# Changing a nanobody against a mycobacterial DUF4242 protein

A glutamine on one of the target's helices sits in the middle of this binding site, with two of the nanobody's loops closing around it. The target is a DUF4242 domain-containing protein from Mycobacterium, possibly just one domain of it, and the binder is a 123-residue nanobody. All the structures here are models, and every effect on binding comes from a calculation rather than an experiment.

The target sequence: MPNGERARSRYLAEWYTPRLSVQRIGDIAERLRRTLAAMPGEPNAPQLLYAVEVPRDAYAFGVFAADSPEVVLHACQQAGLPADRVTAAVEAL

The starting nanobody: QVQLQESGGGLVQPGGSLRLSCAASGDTSNIFIVGWYRQAPGHQRELVAVKTSGGITTYTESVKGRFTISRDNARKMVYLQMNSLKPEDTAVYYCNARKLVSGPEEAYYERYWGQGTQVTVSS

Computed backbone of the complex, before any changes:
């Protein structure tokens, strides 16, 4: 990464409707990484930075670097894992 | 606003077939995900089949290989072909559409539901 470039905006994608999009929340992060990694990066493609699963609550989220929330939502549904919601996020440092 | 109307339900013997239809009307732009759900008495509504705009389909395990979801964009129709029906498939079947809602700080799918069509598979 070139030194001095500003970080791209962050977006939080959430999965909280566990019916059938994933049988186990634990499969979301692995499937997202595999599917998004198989689509070689265009400069504007959303990038999954990390994902967290909370199996007790049937909940997962992923933090993306992207240009818009719509791009993230679209990428997730293209991967066969449509997120329930994508929201702009600000990282706390 | 999207309105969804299902048809094609009915009584069928085990092993039989039915084809459900769902007609969409109103502002049907940006419907990226369509699906079929079902609800048996005393149970929560569960996903049966879903189809994304990229063509990826997902089925609940108990119907895989027997049911097929399809979409005709020109006619604004969603279909569920149900083959090899079992008594366990007895339920009210609902059509679902997910329409993109997006703004500068968020995006999500607004869900629209039909009123349902009864499928009864007599044992």
């Amino acid at each position: 990464m070139p030194n001095g470039e500003r970080a791209r905006s962050r977006y939080l994608a959430e999965w909280y409707t566990p019916r059938l999009s994933v049988q186990r929340i634990g499969d979301i992060a692995e499937r997202l990484r595999r599917t998004l990694a198989a689509m070689p990066g265009e400069p504007n493609a959303p990038q999954l930075l990390y994902a967290v699963e909370v199996p007790r609550d049937a909940y997962a989220f992923g933090v993306f670097a992207a240009d818009s929330p719509e791009v993230v939502l679209h990428a997730c549904q293209q991967a066969g894992l449509p997120a329930d919601r994508v929201t702009a996020a600000v990282e706390a440092l | 606003q999207v309105q969804l109307q299902e048809s094609g339900g009915g009584l069928v013997q085990p092993g039989g077939s039915l084809r459900l239809s769902c007609a969409a009307s109103g502002d049907t732009s940006n419907i990226f995900i369509v699906g079929w759900y079902r609800q048996a008495p005393g149970h929560q509504r569960e996903l049966v089949a879903v189809k994304t705009s990229g063509g990826i389909t997902t089925y609940t395990e108990s119907v895989k290989g027997r049911f097929t979801i399809s979409r005709d964009n020109a006619r604004k129709m969603v279909y569920l072909q149900m083959n090899s029906l079992k008594p366990e498939d007895t339920a009210v079947y609902y059509c679902n559409a997910r329409k993109l809602v997006s703004g500068p700080e968020e995006a999500y799918y607004e869900r629209y539901w039909g009123q349902g069509t009864q499928v009864t598979v007599s044992s």

Residues are numbered sequentially along each chain, without an antibody numbering scheme. The glutamine is the target's Q77, on a helix that also presents P69, E70, L73 and H74. The chain then turns through G80 and P82 into a strand running from A83 to A88.

In the starting model, the nanobody's T52, S53 and Y109 meet Q77, while its I33 and I56 cover the turn. CDR3 lies along both helix and strand, making backbone hydrogen bonds to the target's V86 and A88 and salt bridges to its D84 and R85. Each mutant is built on the best design so far and compared with it, and changes are always to the nanobody.

1. L100P makes predicted binding stronger. The CDR3 leucine rests against the target's E70, whereas the proline only grazes L73, so direct contact hardly explains the gain. Proline restricts the backbone and may help hold this long loop in a suitable shape. Further along the loop, E106 picks up a contact with the target's T87. This mutant becomes the best design so far.

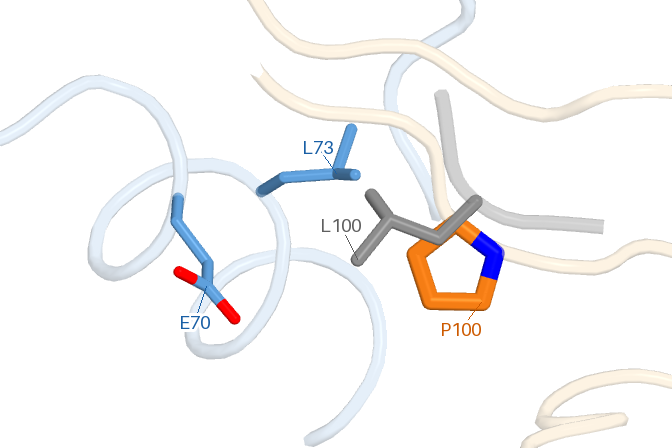
L100P near the target's E70 and L73, with the old side chain in gray, the new one in orange and target residues in blue. In every panel, a dashed line is a polar contact in that particular model; the text counts only contacts that most of the models share.

2. R111K leaves predicted binding about the same. The arginine, late in CDR3, forms a salt bridge with the target's D84. Lysine keeps the positive charge but only just reaches that aspartate. Giving up the bridge at so little cost suggests it contributes little, as is common for charge pairs exposed to water. R111 stays for now.

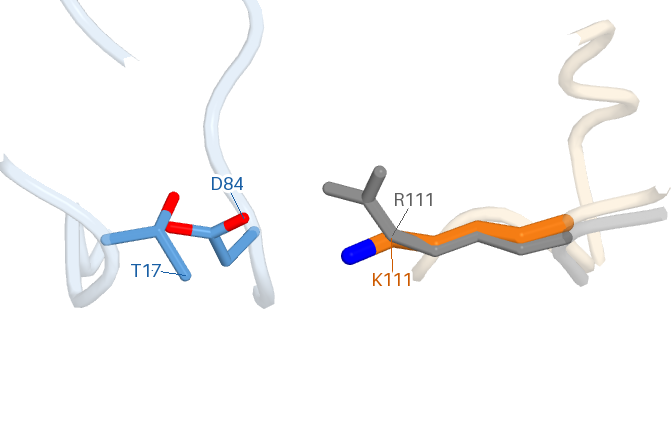
R111K with the target's T17 and D84.

3. With T58Y, there is no real change in predicted binding. The CDR2 threonine skims the target's L20 and G80. Tyrosine reaches further, settling against G80 and hydrogen bonding to both its backbone and the target's R31. Meanwhile, the nanobody's E106 loses its salt bridge to R85, so gains and losses may cancel. The change is not kept.

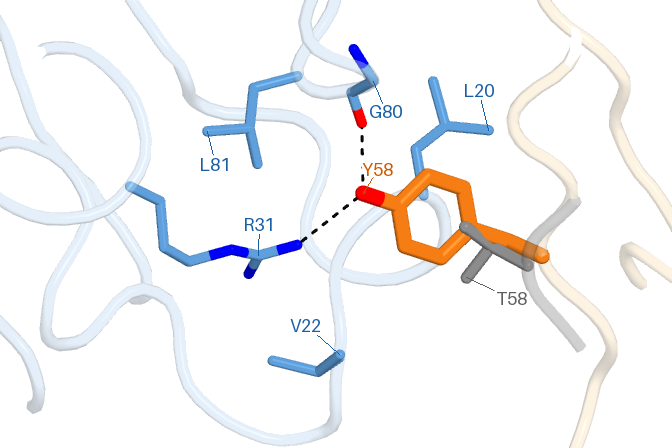
T58Y among the target's L20, V22, R31, G80 and L81.

4. Predicted binding is weaker with S53L. This CDR2 serine hydrogen bonds to the target's Q77 through both its backbone and its hydroxyl. Leucine can keep only the backbone bond, and the neighbouring T52 also loses contact with Q77. A glutamine's amide needs polar partners when it is covered, which probably makes a small hydroxyl a better fit than a branched hydrocarbon. S53 is retained.

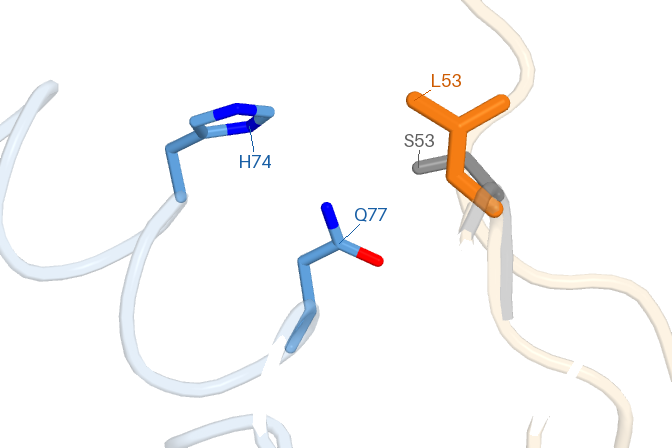
S53L beside the target's H74 and Q77.

5. S102R/Y109W gives much weaker predicted binding. Taken one at a time, the new CDR3 contacts look attractive. Arginine adds a salt bridge to the target's E70, which the serine already touches. Tryptophan keeps the tyrosine's contact with L73, extends to Q77 and hydrogen bonds to the backbone of A83. However, the nanobody shifts on the target, perhaps to make room for the larger side chains. Either change could be responsible, and both are dropped.

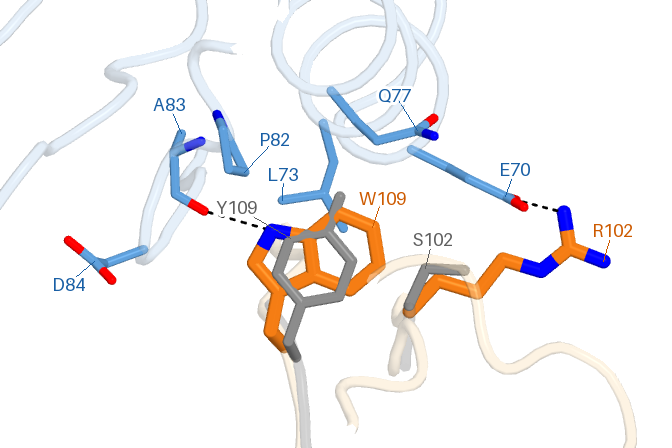
S102R/Y109W with the target's E70, L73, Q77, P82, A83 and D84.

6. For T52Y/R111H, predicted binding comes out stronger. In CDR2, T52 touches the target's Q77 and G80, and the tyrosine keeps these while spreading onto P82. A flat aromatic ring suits such a surface, since glycine leaves the backbone exposed and proline offers a nonpolar ring to lie against. In CDR3, the histidine gives up the D84 salt bridge and makes no lasting contact with the target. The tyrosine is the likelier source of the gain, although the changes are not tested separately. Both go into the new best design so far.

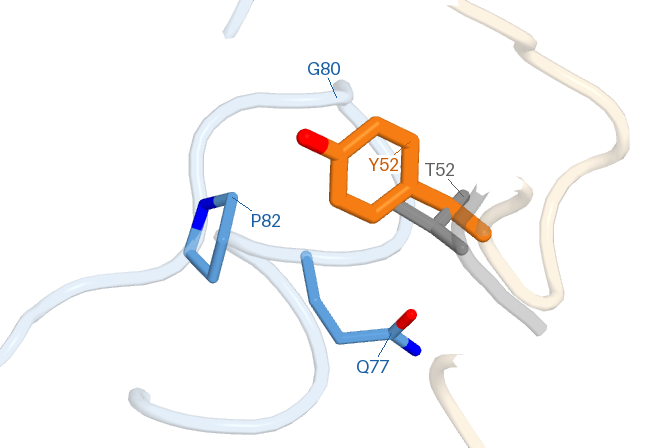
T52Y against the target's Q77, G80 and P82.

7. Y109R makes predicted binding much weaker. In the best design so far, this CDR3 tyrosine lies against the target's L73 and Q77 and hydrogen bonds to the backbone of L73. With arginine, the model cannot place the nanobody reliably, so there are no new contacts to read. A flexible, charged side chain is probably a poor substitute for a ring covering a leucine. The tyrosine stays.

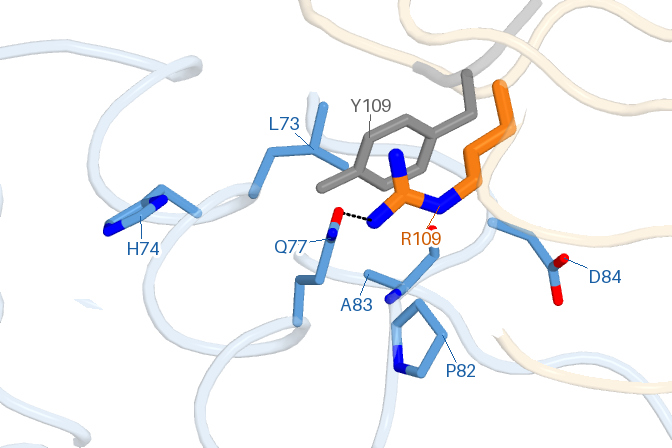
Y109R with the target's L73, H74, Q77, P82, A83 and D84.

8. I56V/P104A has little effect on predicted binding. The CDR2 isoleucine covers the target's A79 and G80, and valine, one carbon smaller, holds on to G80 alone. In CDR3, P104 brushes the target's Y11 and P69, while alanine brushes only P69. Both positions seem to tolerate a little trimming in this combination, but neither change is adopted.

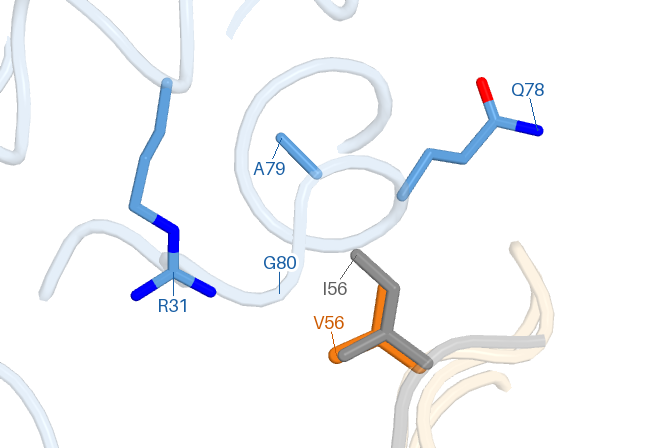
I56V near the target's R31, Q78, A79 and G80.

9. Predicted binding is far weaker for G54N/G103R. The CDR2 asparagine turns a marginal contact with the target's Q78 into a close one, with a hydrogen bond to its backbone. The CDR3 arginine, like the glycine it replaces, hardly reaches P69. Elsewhere, the nanobody's F32 comes away from the target's H74, and its I56 leaves A79 and G80. Glycine permits backbone shapes that other residues find difficult, so either replacement could distort a loop. Both glycines remain.

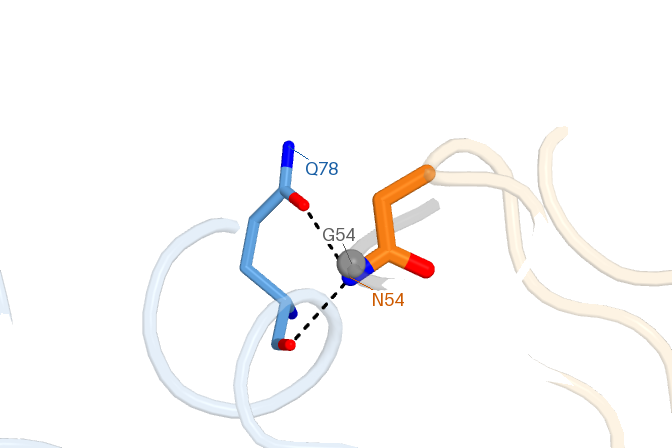
G54N next to the target's Q78.

10. I33N also leaves predicted binding much weaker. This CDR1 isoleucine fits against the target's Q77 and P82, and the asparagine mutant has no dependable bound arrangement. Asparagine is not much smaller, but it is polar, and a proline ring offers it nothing to hydrogen bond with. The position appears to need nonpolar packing, and I33 is kept.

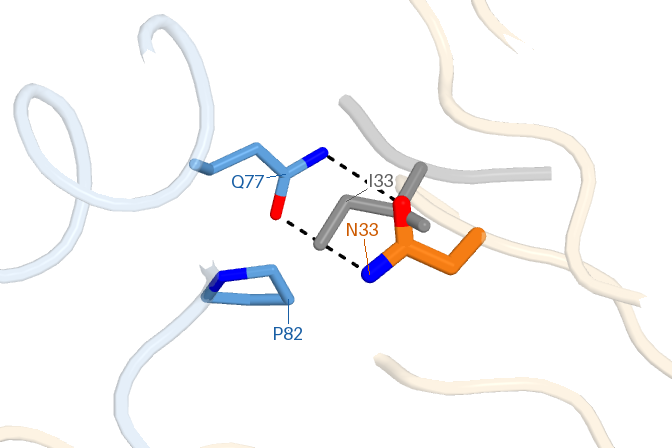
I33N with the target's Q77 and P82.

11. I33L/Y52T weakens predicted binding. Leucine keeps the contact with the target's P82 but loses Q77, while the threonine keeps Q77 but loses G80 and P82. The nanobody's Y109 also slips off Q77, although its F32 gains a contact there. Thinner coverage of the helix end and turn is a plausible cause, and it could trace to either change. The mutant is set aside.

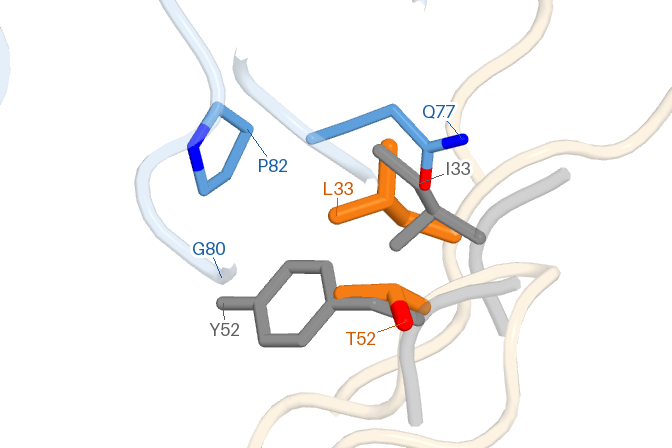
I33L/Y52T around the target's Q77, G80 and P82.

12. With E106P/Y109F, predicted binding is much weaker. No trustworthy complex emerges, so only the old contacts offer clues. E106 touches the target's T87 and sits between the CDR3 residues that pair with the target's strand, where a proline could upset the backbone geometry. Phenylalanine keeps the ring of Y109 but lacks the hydroxyl for its hydrogen bond to the target's L73 backbone. Either could be costly, and neither is carried forward.

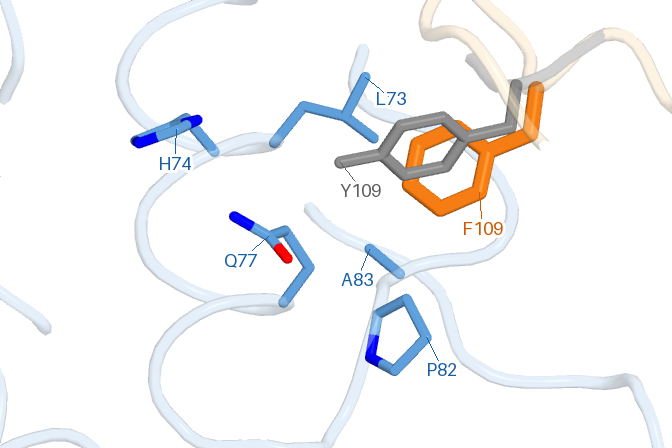
Y109F, with the mutant laid onto the earlier design's pose, beside the target's L73, H74, Q77, P82 and A83.

13. A107K results in far weaker predicted binding. The CDR3 alanine tucks its methyl group against the target's P69 and L73 while its backbone hydrogen bonds to that of V86. With lysine, the nanobody's placement becomes uncertain. A long, charged side chain probably cannot fit this small nonpolar space without prying the backbones apart. A107 remains.

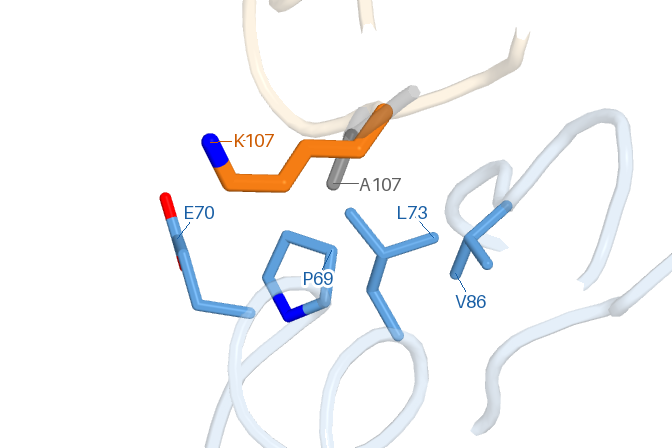
A107K among the target's P69, E70, L73 and V86.

14. Predicted binding is much weaker with I33L/I56V. The two isoleucines cover the target's Q77, P82, A79 and G80 between them, and the mutant yields no convincing docked position. Since I56V is tolerated in mutant 8, suspicion falls on I33L or on the combination. Leucine branches further from the backbone than isoleucine and might crowd the nanobody's Y52, which would fit the smaller loss in mutant 11, where that tyrosine is absent. Both isoleucines stay.

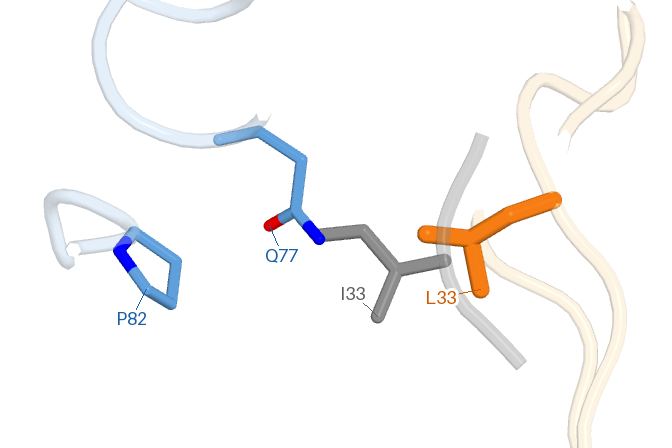
I33L beside the target's Q77 and P82.

15. Y52T/S53R gives weaker predicted binding. Here the threonine reaches the same target residues as the tyrosine, namely Q77, G80 and P82. Arginine keeps the backbone hydrogen bond to Q77 but, like leucine in mutant 4, loses the one from the side chain. The nanobody's I33 and Y109 also lose touch with Q77, and its E106 with T87. The result fits a preference for serine at 53, though the smaller residue at 52 may contribute. Neither change is kept.

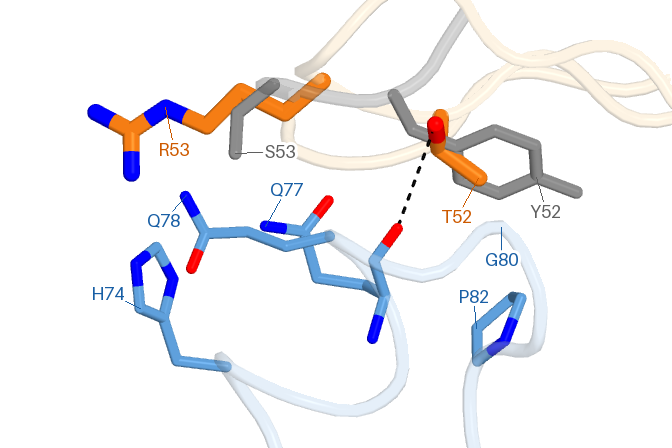
Y52T/S53R with the target's H74, Q77, Q78, G80 and P82.

16. G54S leaves predicted binding essentially unchanged. Where the glycine scarcely meets the target's Q78, serine sits against it and hydrogen bonds to its backbone. These are the contacts asparagine makes in mutant 9, and they bring no apparent benefit. Glycine is evidently not essential here, which points to G103R or the larger asparagine for that earlier loss. The best design so far keeps G54.

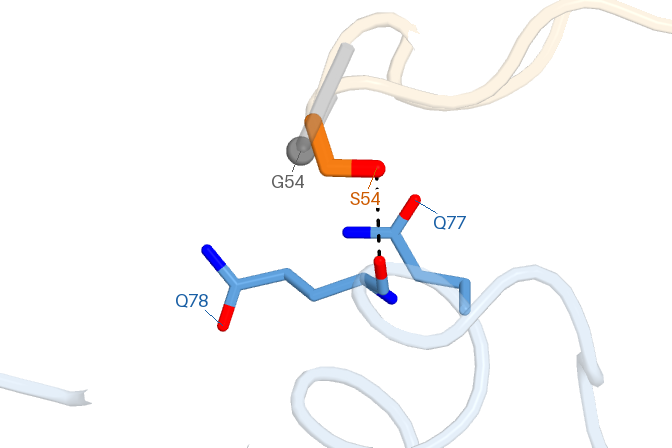
G54S near the target's Q77 and Q78.

17. I33L/Y109F makes predicted binding far weaker. Both changes look conservative, yet the model finds no reliable way to seat the nanobody. The original residues flank the target's Q77, with I33 also touching P82 and Y109 also holding L73. Reshaping one and removing the hydroxyl from the other may loosen the centre of the interface. Neither change is ever tested alone, so their shares are unknown, and both are discarded.

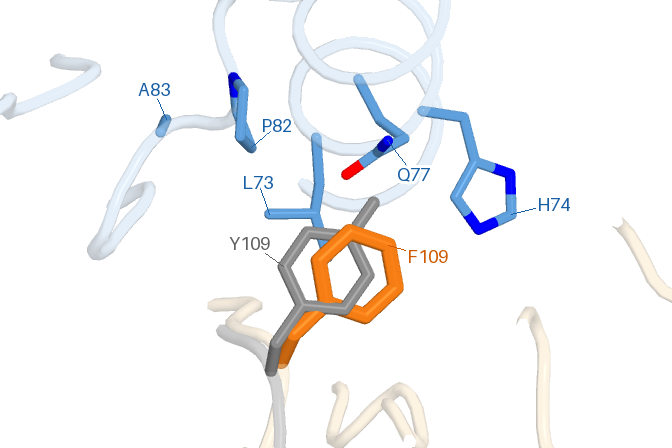
Y109F with the target's L73, H74, Q77, P82 and A83.

18. For F32V/E105V, predicted binding is about the same. In CDR1, valine gives up the phenylalanine's contact with the target's H74 and only grazes Q77. In CDR3, valine does what the glutamate does, resting against the target's A88 and pairing with it backbone to backbone, although the adjacent E106 loses T87. Backbone pairing needs no particular charge, which may explain the tolerance at 105. The changes are not adopted.

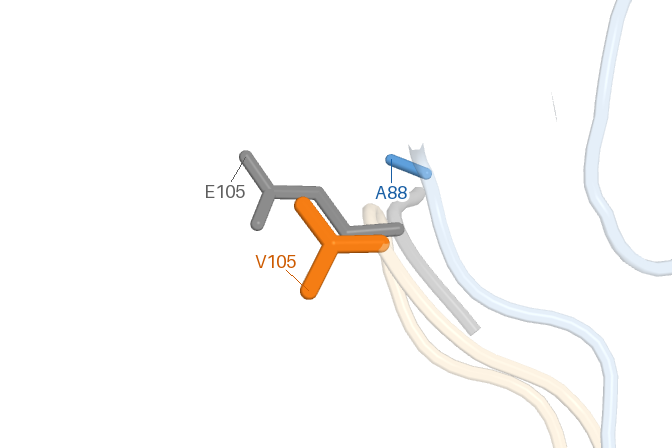
E105V alongside the target's A88.

The best design overall is mutant 6, which carries T52Y/L100P/R111H relative to the start. Its predicted binding is much stronger than the starting nanobody's, and its interface is modelled with confidence.

The final sequence: QVQLQESGGGLVQPGGSLRLSCAASGDTSNIFIVGWYRQAPGHQRELVAVKYSGGITTYTESVKGRFTISRDNARKMVYLQMNSLKPEDTAVYYCNARKPVSGPEEAYYEHYWGQGTQVTVSS

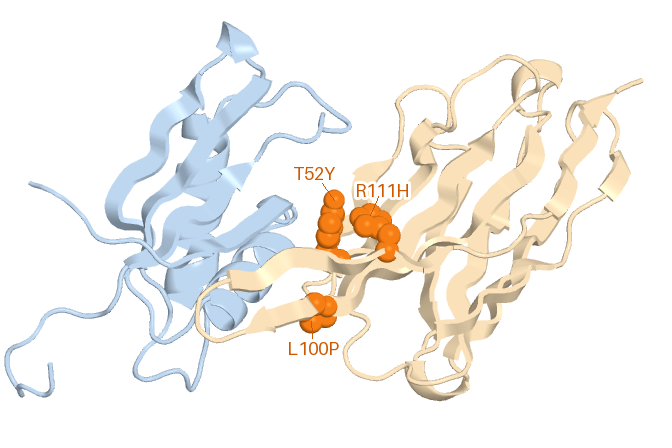
The whole final complex, with the target in pale blue, the nanobody in pale orange and the side chains that differ from the start as orange spheres.

The predictions favor a binder that closely surrounds the target's Q77 and covers the neighbouring L73, G80 and P82. On the nanobody, that means isoleucine at 33 for nonpolar packing, serine at 53 for hydrogen bonding and tyrosine at 109 for both. Tyrosine at 52 is favored over the turn, with the caveat that it arrives together with H111.

Along the target's strand, the models favor backbone pairing with V86 and A88, a small alanine at nanobody position 107 and a proline at 100 that may steady the loop. Positions 32, 104, 105 and 111 look more forgiving, and the salt bridge to the target's D84 appears dispensable.

The changes to avoid, by these predictions, are a polar residue at 33, bulky replacements at 53 and long, charged side chains at 107 or 109. Even I33L and Y109F deserve caution, since every mutant containing either has weaker predicted binding. Extra hydrogen bonds at the rim bring no computed gain here, so the close fit around Q77 and L73 comes first.